The starting design was a 93-residue minibinder that laid its first two helices against the competence protein ComFB from Piscirickettsiaceae. All the structures and binding effects described here came from computation rather than measurement.

Target sequence: MSDLESVHNFYEKKVFDEINDNYLKSGLTENQLADMACIALNRIPPKYIRYDIDMSFYMSGQEHHEVEERVKQAVKKAYKKIKKLDDVEE

Starting binder sequence: SEEVRELLEKAYALEFELQEILEDVRSKKEAGRISPKYRRRVEGDLKRAREILAEFKKEVARVIPPSSPEYEIAEEIIARIERLIDEIELLLQ

The two are predicted to dock like this:
């Protein structure tokens, strides 16, 4: 397995977890939730890493809170954008 | 003792992350949702955790006198980290 396969954006899992935890009962389809994830990730400057554990090892508790807030806000704004498009589609 | 405190804080951070990984693996296993990609990602993190632990052990031996209370604390953290890694590996089997 190529070492390149480990490369990923640190924020991917965090965005997916936020959506799964707080938006599954929003009435959106799975395709809309996936679109929401894309929108949220495009709002956050990416952080490409190989191992999640490296980020957690070097982050303070305050940095962890800032990351969580950044993710929550990006997902919230993505949700509002999806809902606006949904309303137009009547 | 600043160097020792920083070393122990890093060890606690590693332990915390492994506890988070353990809970995530447990949740996904209970739901039947351990994909091959997810498994490989967790296995990569465990390999990295063992490398970090090996470096931590070297620093403990270099920096902390064996007679000090901090040495016992470090050994206890190391043992907990090793158990967390082993438990996660077992869940992935």
């Amino acid at each position: 397995m190529s070492d390149l396969e480990s490369v990923h954006n640190f924020y991917e899992k965090k965005v997916f977890d936020e959506i799964n935890d707080n938006y599954l009962k929003s009435g959106l389809t799975e395709n809309q939730l996936a679109d929401m994830a894309c929108i949220a990730l495009n709002r956050i400057p990416p952080k490409y890493i190989r191992y999640d554990i490296d980020m957690s090892f070097y982050m303070s508790g305050q940095e962890h809170h800032e990351v969580e807030e950044r993710v929550k806000q990006a997902v919230k704004k993505a949700y509002k954008k999806i809902k606006k498009l949904d309303d137009v589609e009547e | 003792s600043e160097e020792v405190r920083e070393l122990l804080e890093k060890a606690y951070a590693l332990e915390f992350e492994l506890q988070e990984i353990l809970e995530d693996v447990r949740s996904k296993k209970e739901a039947g949702r351990i994909s091959p990609k997810y498994r490989r990602r967790v296995e990569g993190d465990l390999k990295r955790a063992r490398e970090i632990l090996a470096e931590f052990k070297k620093e403990v031996a270099r920096v902390i006198p064996p007679s000090s209370p901090e040495y016992e604390i470090a050994e206890e953290i190391i043992a907990r980290i090793e158990r967390l890694i082993d438990e996660i590996e077992l869940l992935l089997q």

From binder helix 1, Lys10 and Leu14 rested on the target's Phe57, while Leu14, Glu17 and Leu18 gathered around the target's Ile53. Glu17 also hydrogen-bonded to target Ser56, and Asp24 formed a salt bridge with target Lys13.

From binder helix 2, Arg48 lay along target Tyr51, Ile53 and Asp54, pairing its charge with the last. Asp45 hydrogen-bonded to the backbone of target Asp52, close to that residue's own negative charge. Binder Ile52 touched target Phe57, and binder Arg40 and Arg41 reached target Met1 and His8, respectively. This design was the first running best.

The first candidate, with methionine in place of Lys10 and tryptophan in place of Leu14 in the binder, produced predicted binding about equivalent to the running best. Met10 still lay on target Phe57, while Trp14 traded the leucine's nonpolar contacts for a hydrogen bond to target Ser56. Helix 1 also picked up contacts with target Ser56 and His64, so gains may have offset losses. Neither mutation was kept.

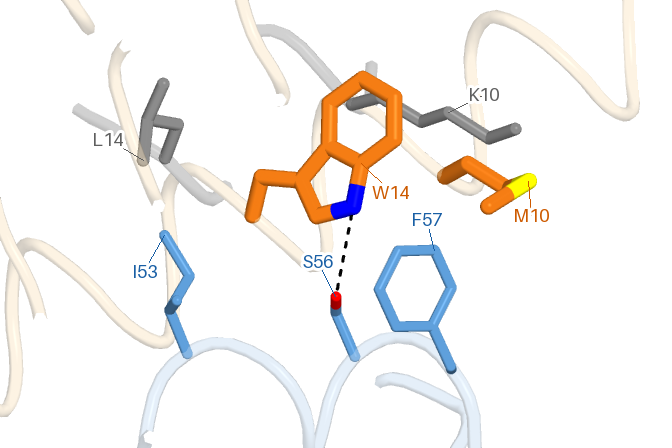
Tryptophan in place of Leu14 and methionine in place of Lys10, with old side chains gray, new ones orange, and target Ile53, Ser56 and Phe57 blue. Only one of the repeated predictions is pictured each time, with dashes for its possible hydrogen bonds; the description keeps to bonds found in a majority of the models.

Glutamate in place of binder Arg48 was likely a setback. The complex could no longer be modelled with confidence. The arginine had paired with target Asp54, and an acid there would presumably turn attraction into repulsion while covering less of target Tyr51 and Ile53.

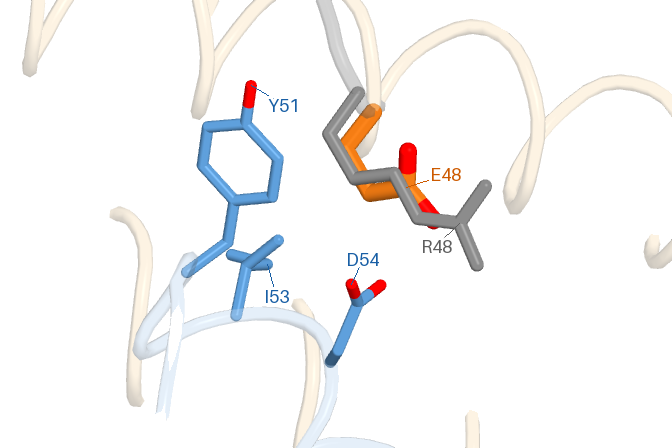
Glutamate in place of Arg48, with target Tyr51, Ile53 and Asp54.

For the binder, methionine in place of both Arg40 and Asp45 was predicted to reduce affinity. No reliable pose emerged. Methionine could hardly reproduce the aspartate's hydrogen bond to the target backbone, but the arginine that had touched target Met1 changed too, so the blame could not be assigned.

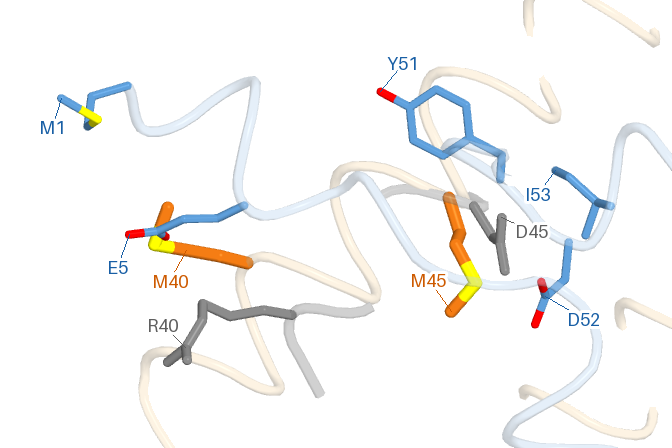
Methionine in place of Arg40 and Asp45, with target Met1, Glu5, Tyr51, Asp52 and Ile53.

With leucine in place of both Gly44 and Asp45 on the binder, computed affinity decreased relative to the running best. The docking became uncertain. Gly44 had only grazed target Tyr51, and a leucine may have crowded that ring, although losing the hydrogen bond from Asp45 was also a plausible cause.

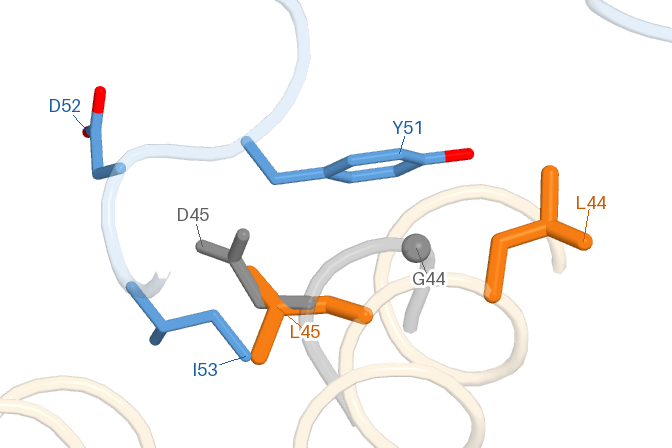
Leucine in place of Gly44 and Asp45, beside target Tyr51, Asp52 and Ile53.

Taken alone, phenylalanine in place of binder Leu18 gave a candidate expected to bind about as tightly as the running best. The ring sat on target Ile53 as the leucine had, suggesting that either hydrophobic side chain would serve. Binder Arg40 slipped off target Met1, and the mutation was not retained.

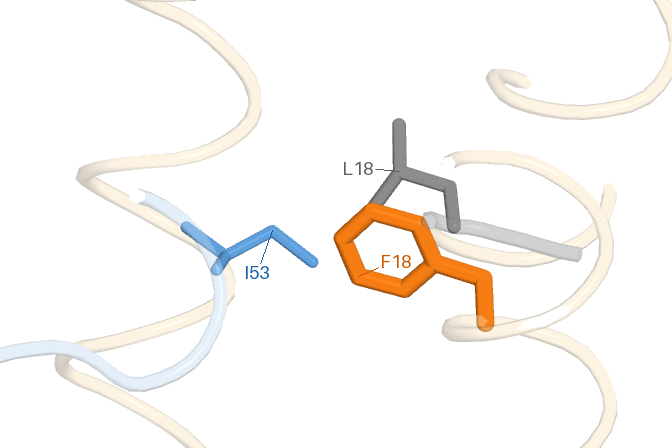
Phenylalanine in place of Leu18, next to target Ile53.

Lysine in place of Leu18 probably made a worse binder. The prediction did not settle on a convincing complex. I read this as the cost of bringing a charged group, which needs water or a partner, against the nonpolar side chain of target Ile53.

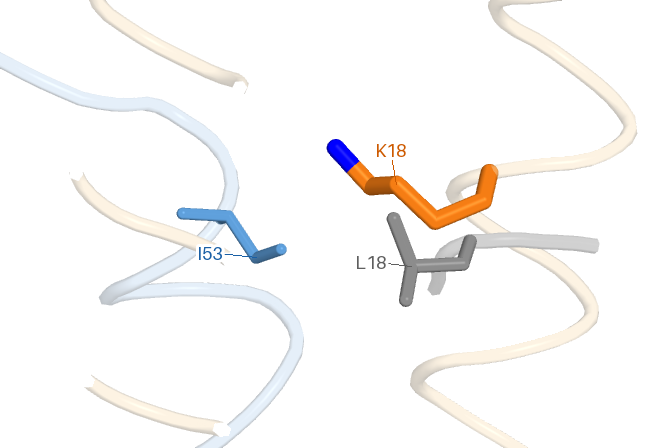
Lysine in place of Leu18, next to target Ile53.

Leucine in place of binder Arg48 produced looser predicted binding than the running best. There was no trustworthy pose to inspect. Leucine offered nonpolar surface for target Tyr51 and Ile53, but that apparently could not replace the arginine's reach and its salt bridge to target Asp54.

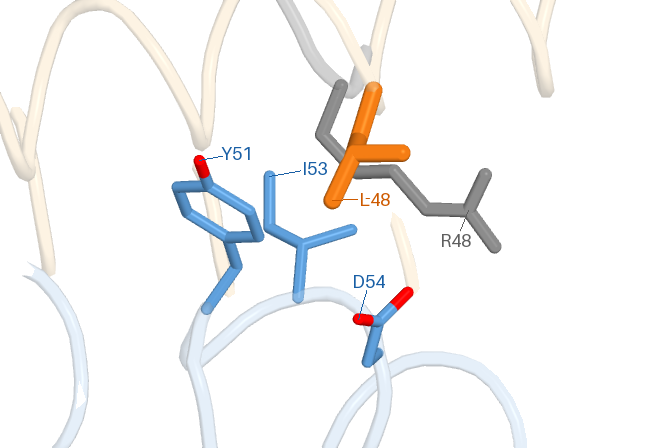
Leucine in place of Arg48, with target Tyr51, Ile53 and Asp54.

Isoleucine in place of Leu14, together with tyrosine in place of Arg48, was likely a step back for the binder. Its position on the target was left in doubt. Tyrosine lacked the charge to pair with target Asp54, and the β-branched isoleucine may also have fitted differently against target Ile53 and Phe57.

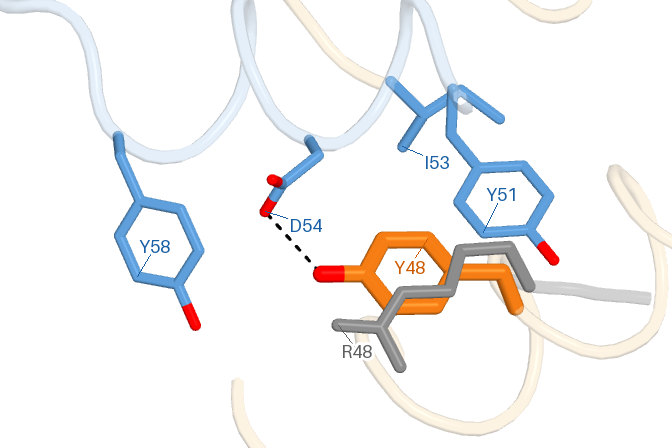
Tyrosine in place of Arg48, with target Tyr51, Ile53, Asp54 and Tyr58.

Arginine in place of binder Glu17 with valine in place of Arg48 was, by prediction, an affinity-reducing change. No dependable arrangement was found. The pair removed both the carboxylate that had bonded to target Ser56 and the positive charge beside target Asp54, and either loss could have mattered.

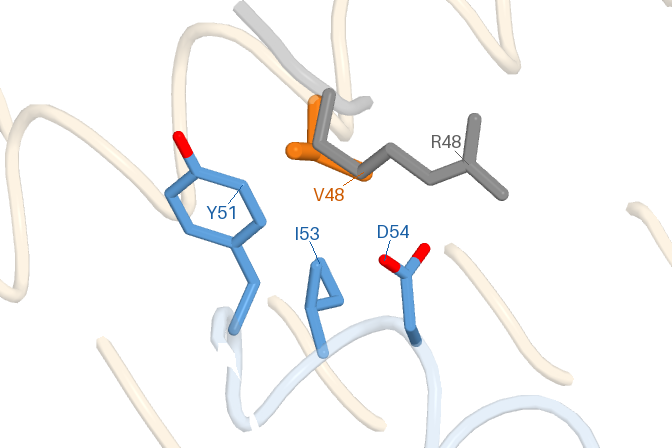
Valine in place of Arg48, with target Tyr51, Ile53 and Asp54.

With proline in place of Ala13 and phenylalanine in place of Leu18 on the binder, modelled affinity roughly matched the running best. Pro13, like the alanine, merely brushed the target, and Phe18 again covered target Ile53. Binder Glu17 now lay near the like charge of target Asp52. Proline usually strains a helix, yet no net penalty showed. The starting design remained the running best.

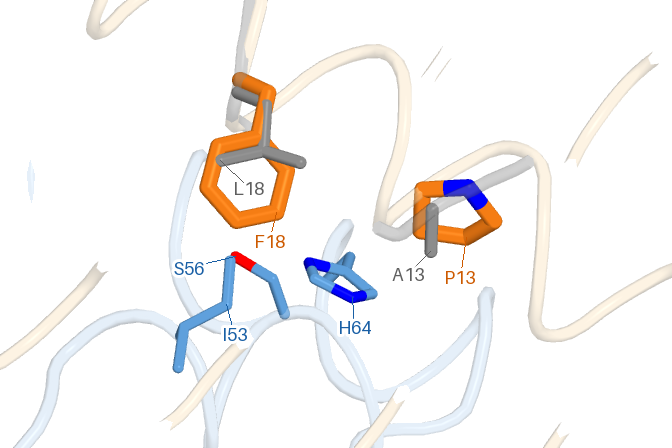
Proline in place of Ala13 and phenylalanine in place of Leu18, with the old binder laid onto the new pose beside target Ile53, Ser56 and His64.

On its own, glutamate in place of binder Asp45 was predicted to bind more tightly, and this candidate became the running best. Where the aspartate had bonded to the backbone of target Asp52, the glutamate bonded to that of Ile53 as well and lay against target Tyr51 and Asp52. The extra methylene seemed to supply useful reach, even though the like charge remained nearby. Elsewhere, binder Ile52 met target Ile53, Glu55 hydrogen-bonded to target Tyr58, and Glu17 came close to target Asp52.

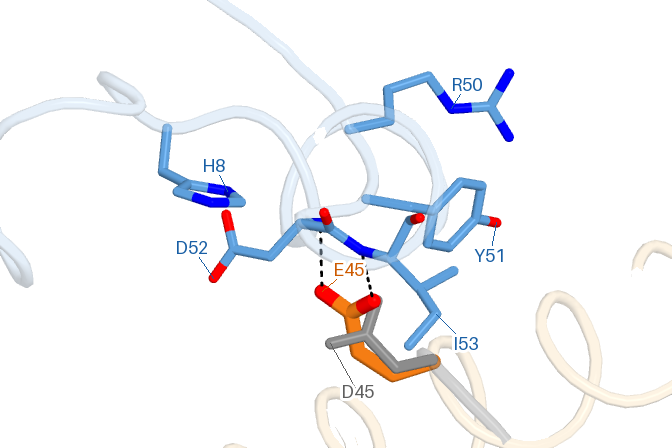
Glutamate in place of Asp45, with target His8, Arg50, Tyr51, Asp52 and Ile53.

Aspartate in place of Leu18 with proline in place of Gly44 probably weakened the binder. Asp18 scarcely reached target Ile53, and Pro44 only skimmed target Tyr51, as the glycine had. Binder Arg41 lost its hold on target His8, and gains such as a salt bridge from binder Glu20 to target Lys13 evidently did not compensate. Lost hydrophobic cover would agree with the lysine result at position 18, though a proline within helix 2 may have contributed.

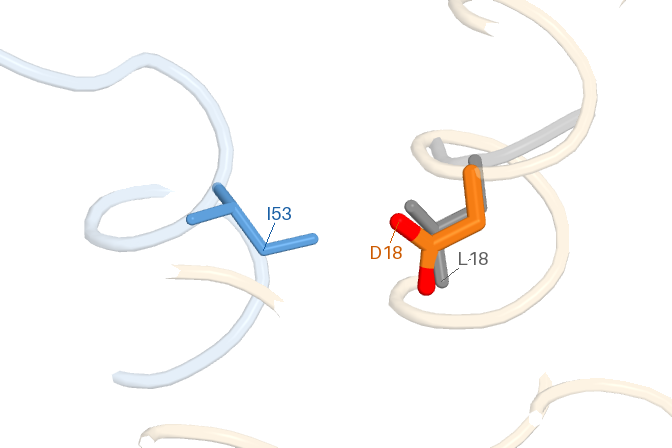
Aspartate in place of Leu18, next to target Ile53.

Asparagine in place of binder Glu20 produced much the same computed binding as the running best. Neither side chain held a steady contact with the target, which probably explained the indifference. Glu20 stayed.

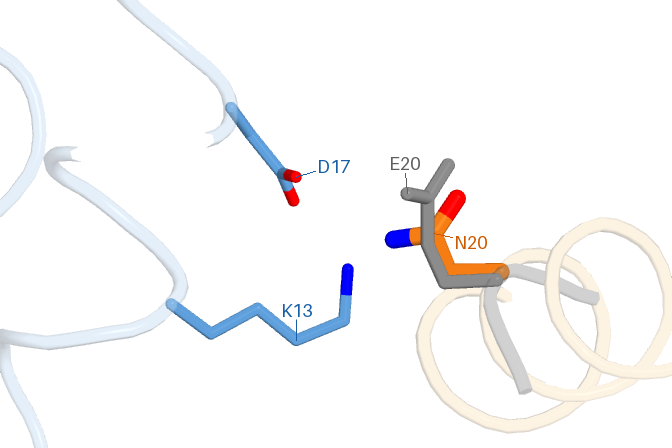
Asparagine in place of Glu20, with target Lys13 and Asp17.

Phenylalanine in place of binder Ala13 was likely an improvement, and it joined Glu45 in the running best. The alanine had hardly reached target Ser56 and His64, whereas the ring settled against target Gly61 and His64. A glycine leaves open space on a helix face, and a broad, flat side chain plausibly filled it. Binder Lys37 also gained contact with target Glu5, and binder Ile52 with target Tyr58.

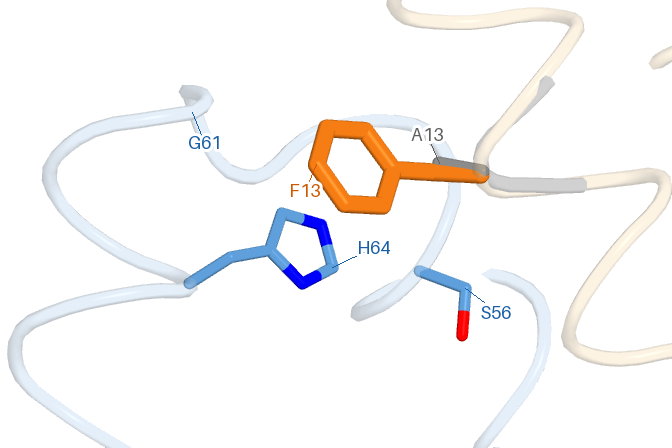
Phenylalanine in place of Ala13, with target Ser56, Gly61 and His64.

For this binder, serine in place of Arg48 was predicted to reduce affinity sharply. Ser48 still touched target Tyr51 and hydrogen-bonded to target Asp54, but the salt bridge and the packing against target Ile53 and Asp54 were gone. Binder Glu17 also lost its hydrogen bond to target Ser56. A short, neutral hydrogen-bond donor appeared to be a poor substitute for a long, charged one.

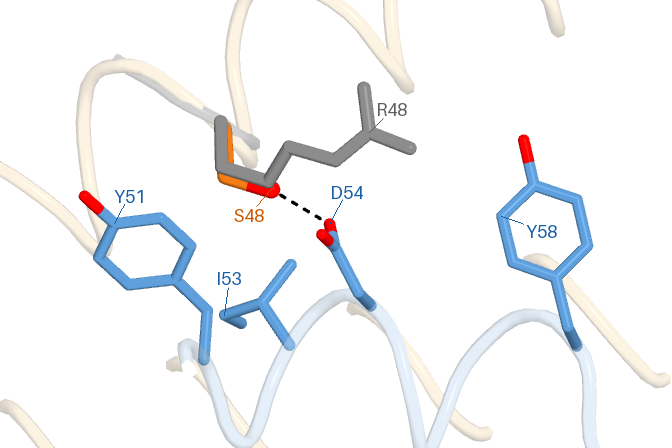
Serine in place of Arg48, with target Tyr51, Ile53, Asp54 and Tyr58.

With glutamate in place of Asp24 and valine in place of Ile52 on the binder, predicted affinity increased, and both mutations entered the running best. Asp24 had by then no steady partner, and Glu24 only just reached target Lys13. Val52 stayed on target Phe57 and Tyr58 but left Ile53. Binder Lys37 came off target Glu5, and Arg48 kept its salt bridge to target Asp54 without the close packing. These contacts did not explain the gain, and neither mutation was tested separately.

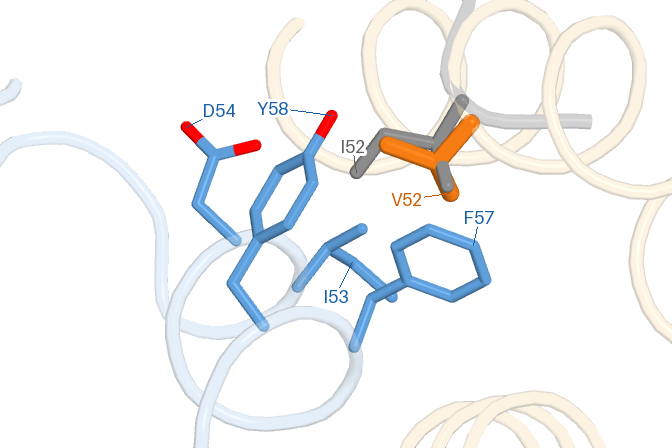
Valine in place of Ile52, with target Ile53, Asp54, Phe57 and Tyr58.

Taken alone, tyrosine in place of binder Glu17 gave a candidate expected to bind less tightly than the running best. The ring lay across target Asp52, Ile53 and Ser56, relieving the like-charge contact but giving up the hydrogen bond to Ser56. Binder Ile21 left target Ile53, and Val52 shifted from target Tyr58 to Ile53. Those losses seemed to outweigh gains that included a salt bridge from binder Glu24 to target Lys13.

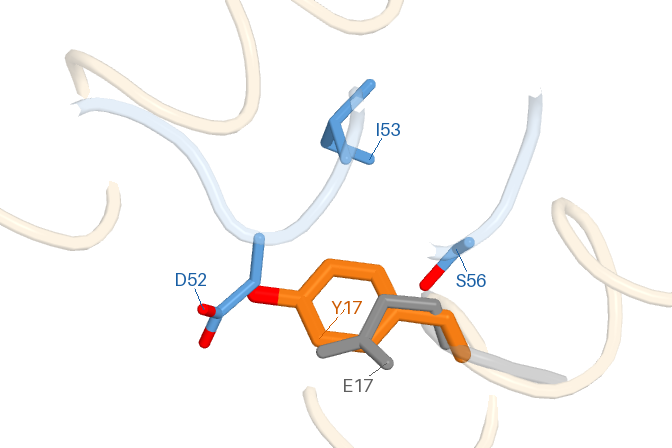
Tyrosine in place of Glu17, with target Asp52, Ile53 and Ser56.

Tyrosine in place of Glu17 with leucine in place of Lys37 probably made a poorer binder. Tyr17 again made no hydrogen bond to target Ser56, and Leu37 found no steady partner where the lysine had brushed target Glu5. Binder Arg41 also lost a salt bridge to target Asp52. The tyrosine alone could have accounted for the decline.

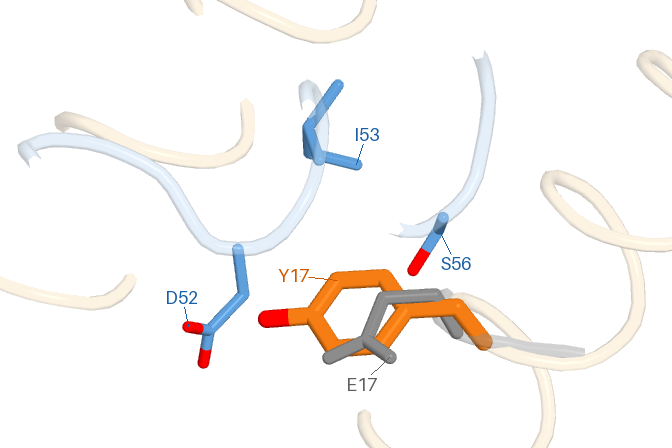
Tyrosine in place of Glu17 in the candidate that also carried Leu37, with target Asp52, Ile53 and Ser56.

Tyrosine in place of Glu17 with alanine in place of Leu22 in the binder produced looser modelled binding than the running best. Position 22 had no lasting contact with the target either way. The hydrogen bond to target Ser56 was again missing and binder Ile21 again left target Ile53, which pointed to the tyrosine.

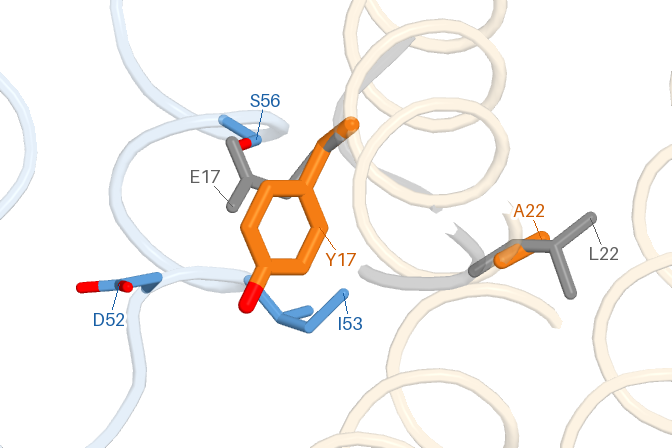
Tyrosine in place of Glu17 and alanine in place of Leu22, with target Asp52, Ile53 and Ser56.

The best design overall carried phenylalanine in place of Ala13, glutamate in place of both Asp24 and Asp45, and valine in place of Ile52. It was predicted to bind far better than the starting design, and its interface was modelled with confidence.

Final binder sequence: SEEVRELLEKAYFLEFELQEILEEVRSKKEAGRISPKYRRRVEGELKRAREVLAEFKKEVARVIPPSSPEYEIAEEIIARIERLIDEIELLLQ

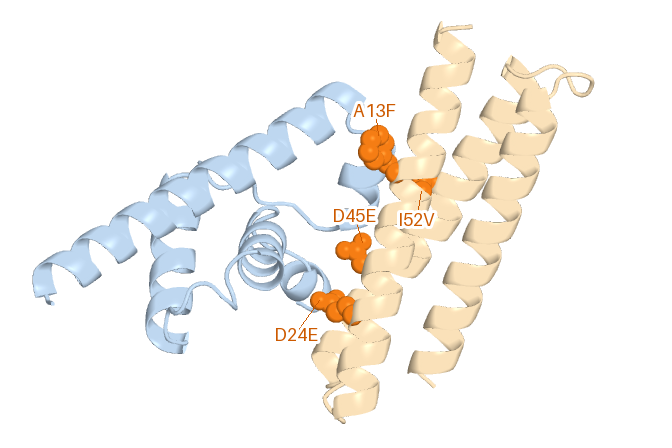
The whole final complex, with the target pale blue, the binder pale orange and the side chains that differ from the start as orange spheres.

The predictions favored a binder that covered the target's stretch from Tyr51 to Tyr58 with nonpolar surface while meeting its polar groups. Binder Leu14, Leu18, Ile21 and Ala49 surrounded target Ile53, and binder Lys10, Leu14, Val52 and Phe56 enclosed target Phe57. Among the polar positions, binder 48 did best as arginine, long enough to pack and charged to pair with target Asp54. Position 45 did best as glutamate, reaching the backbone of target Asp52 and Ile53, and position 17 as glutamate, bonded to target Ser56, both despite the nearby negative charge. Position 18 accepted leucine or phenylalanine, and an aromatic ring at 13 extended the interface to target Gly61 and His64. Binder Glu24 and Val52 were supported only as a pair.

The predictions argued against replacing binder Arg48, putting a charge at position 18, or trading the hydrogen bond of Glu17 for a tyrosine's bulk. Nonpolar residues at binder 45 and substitutions at Gly44 also fared badly, although these were only ever tried alongside another mutation.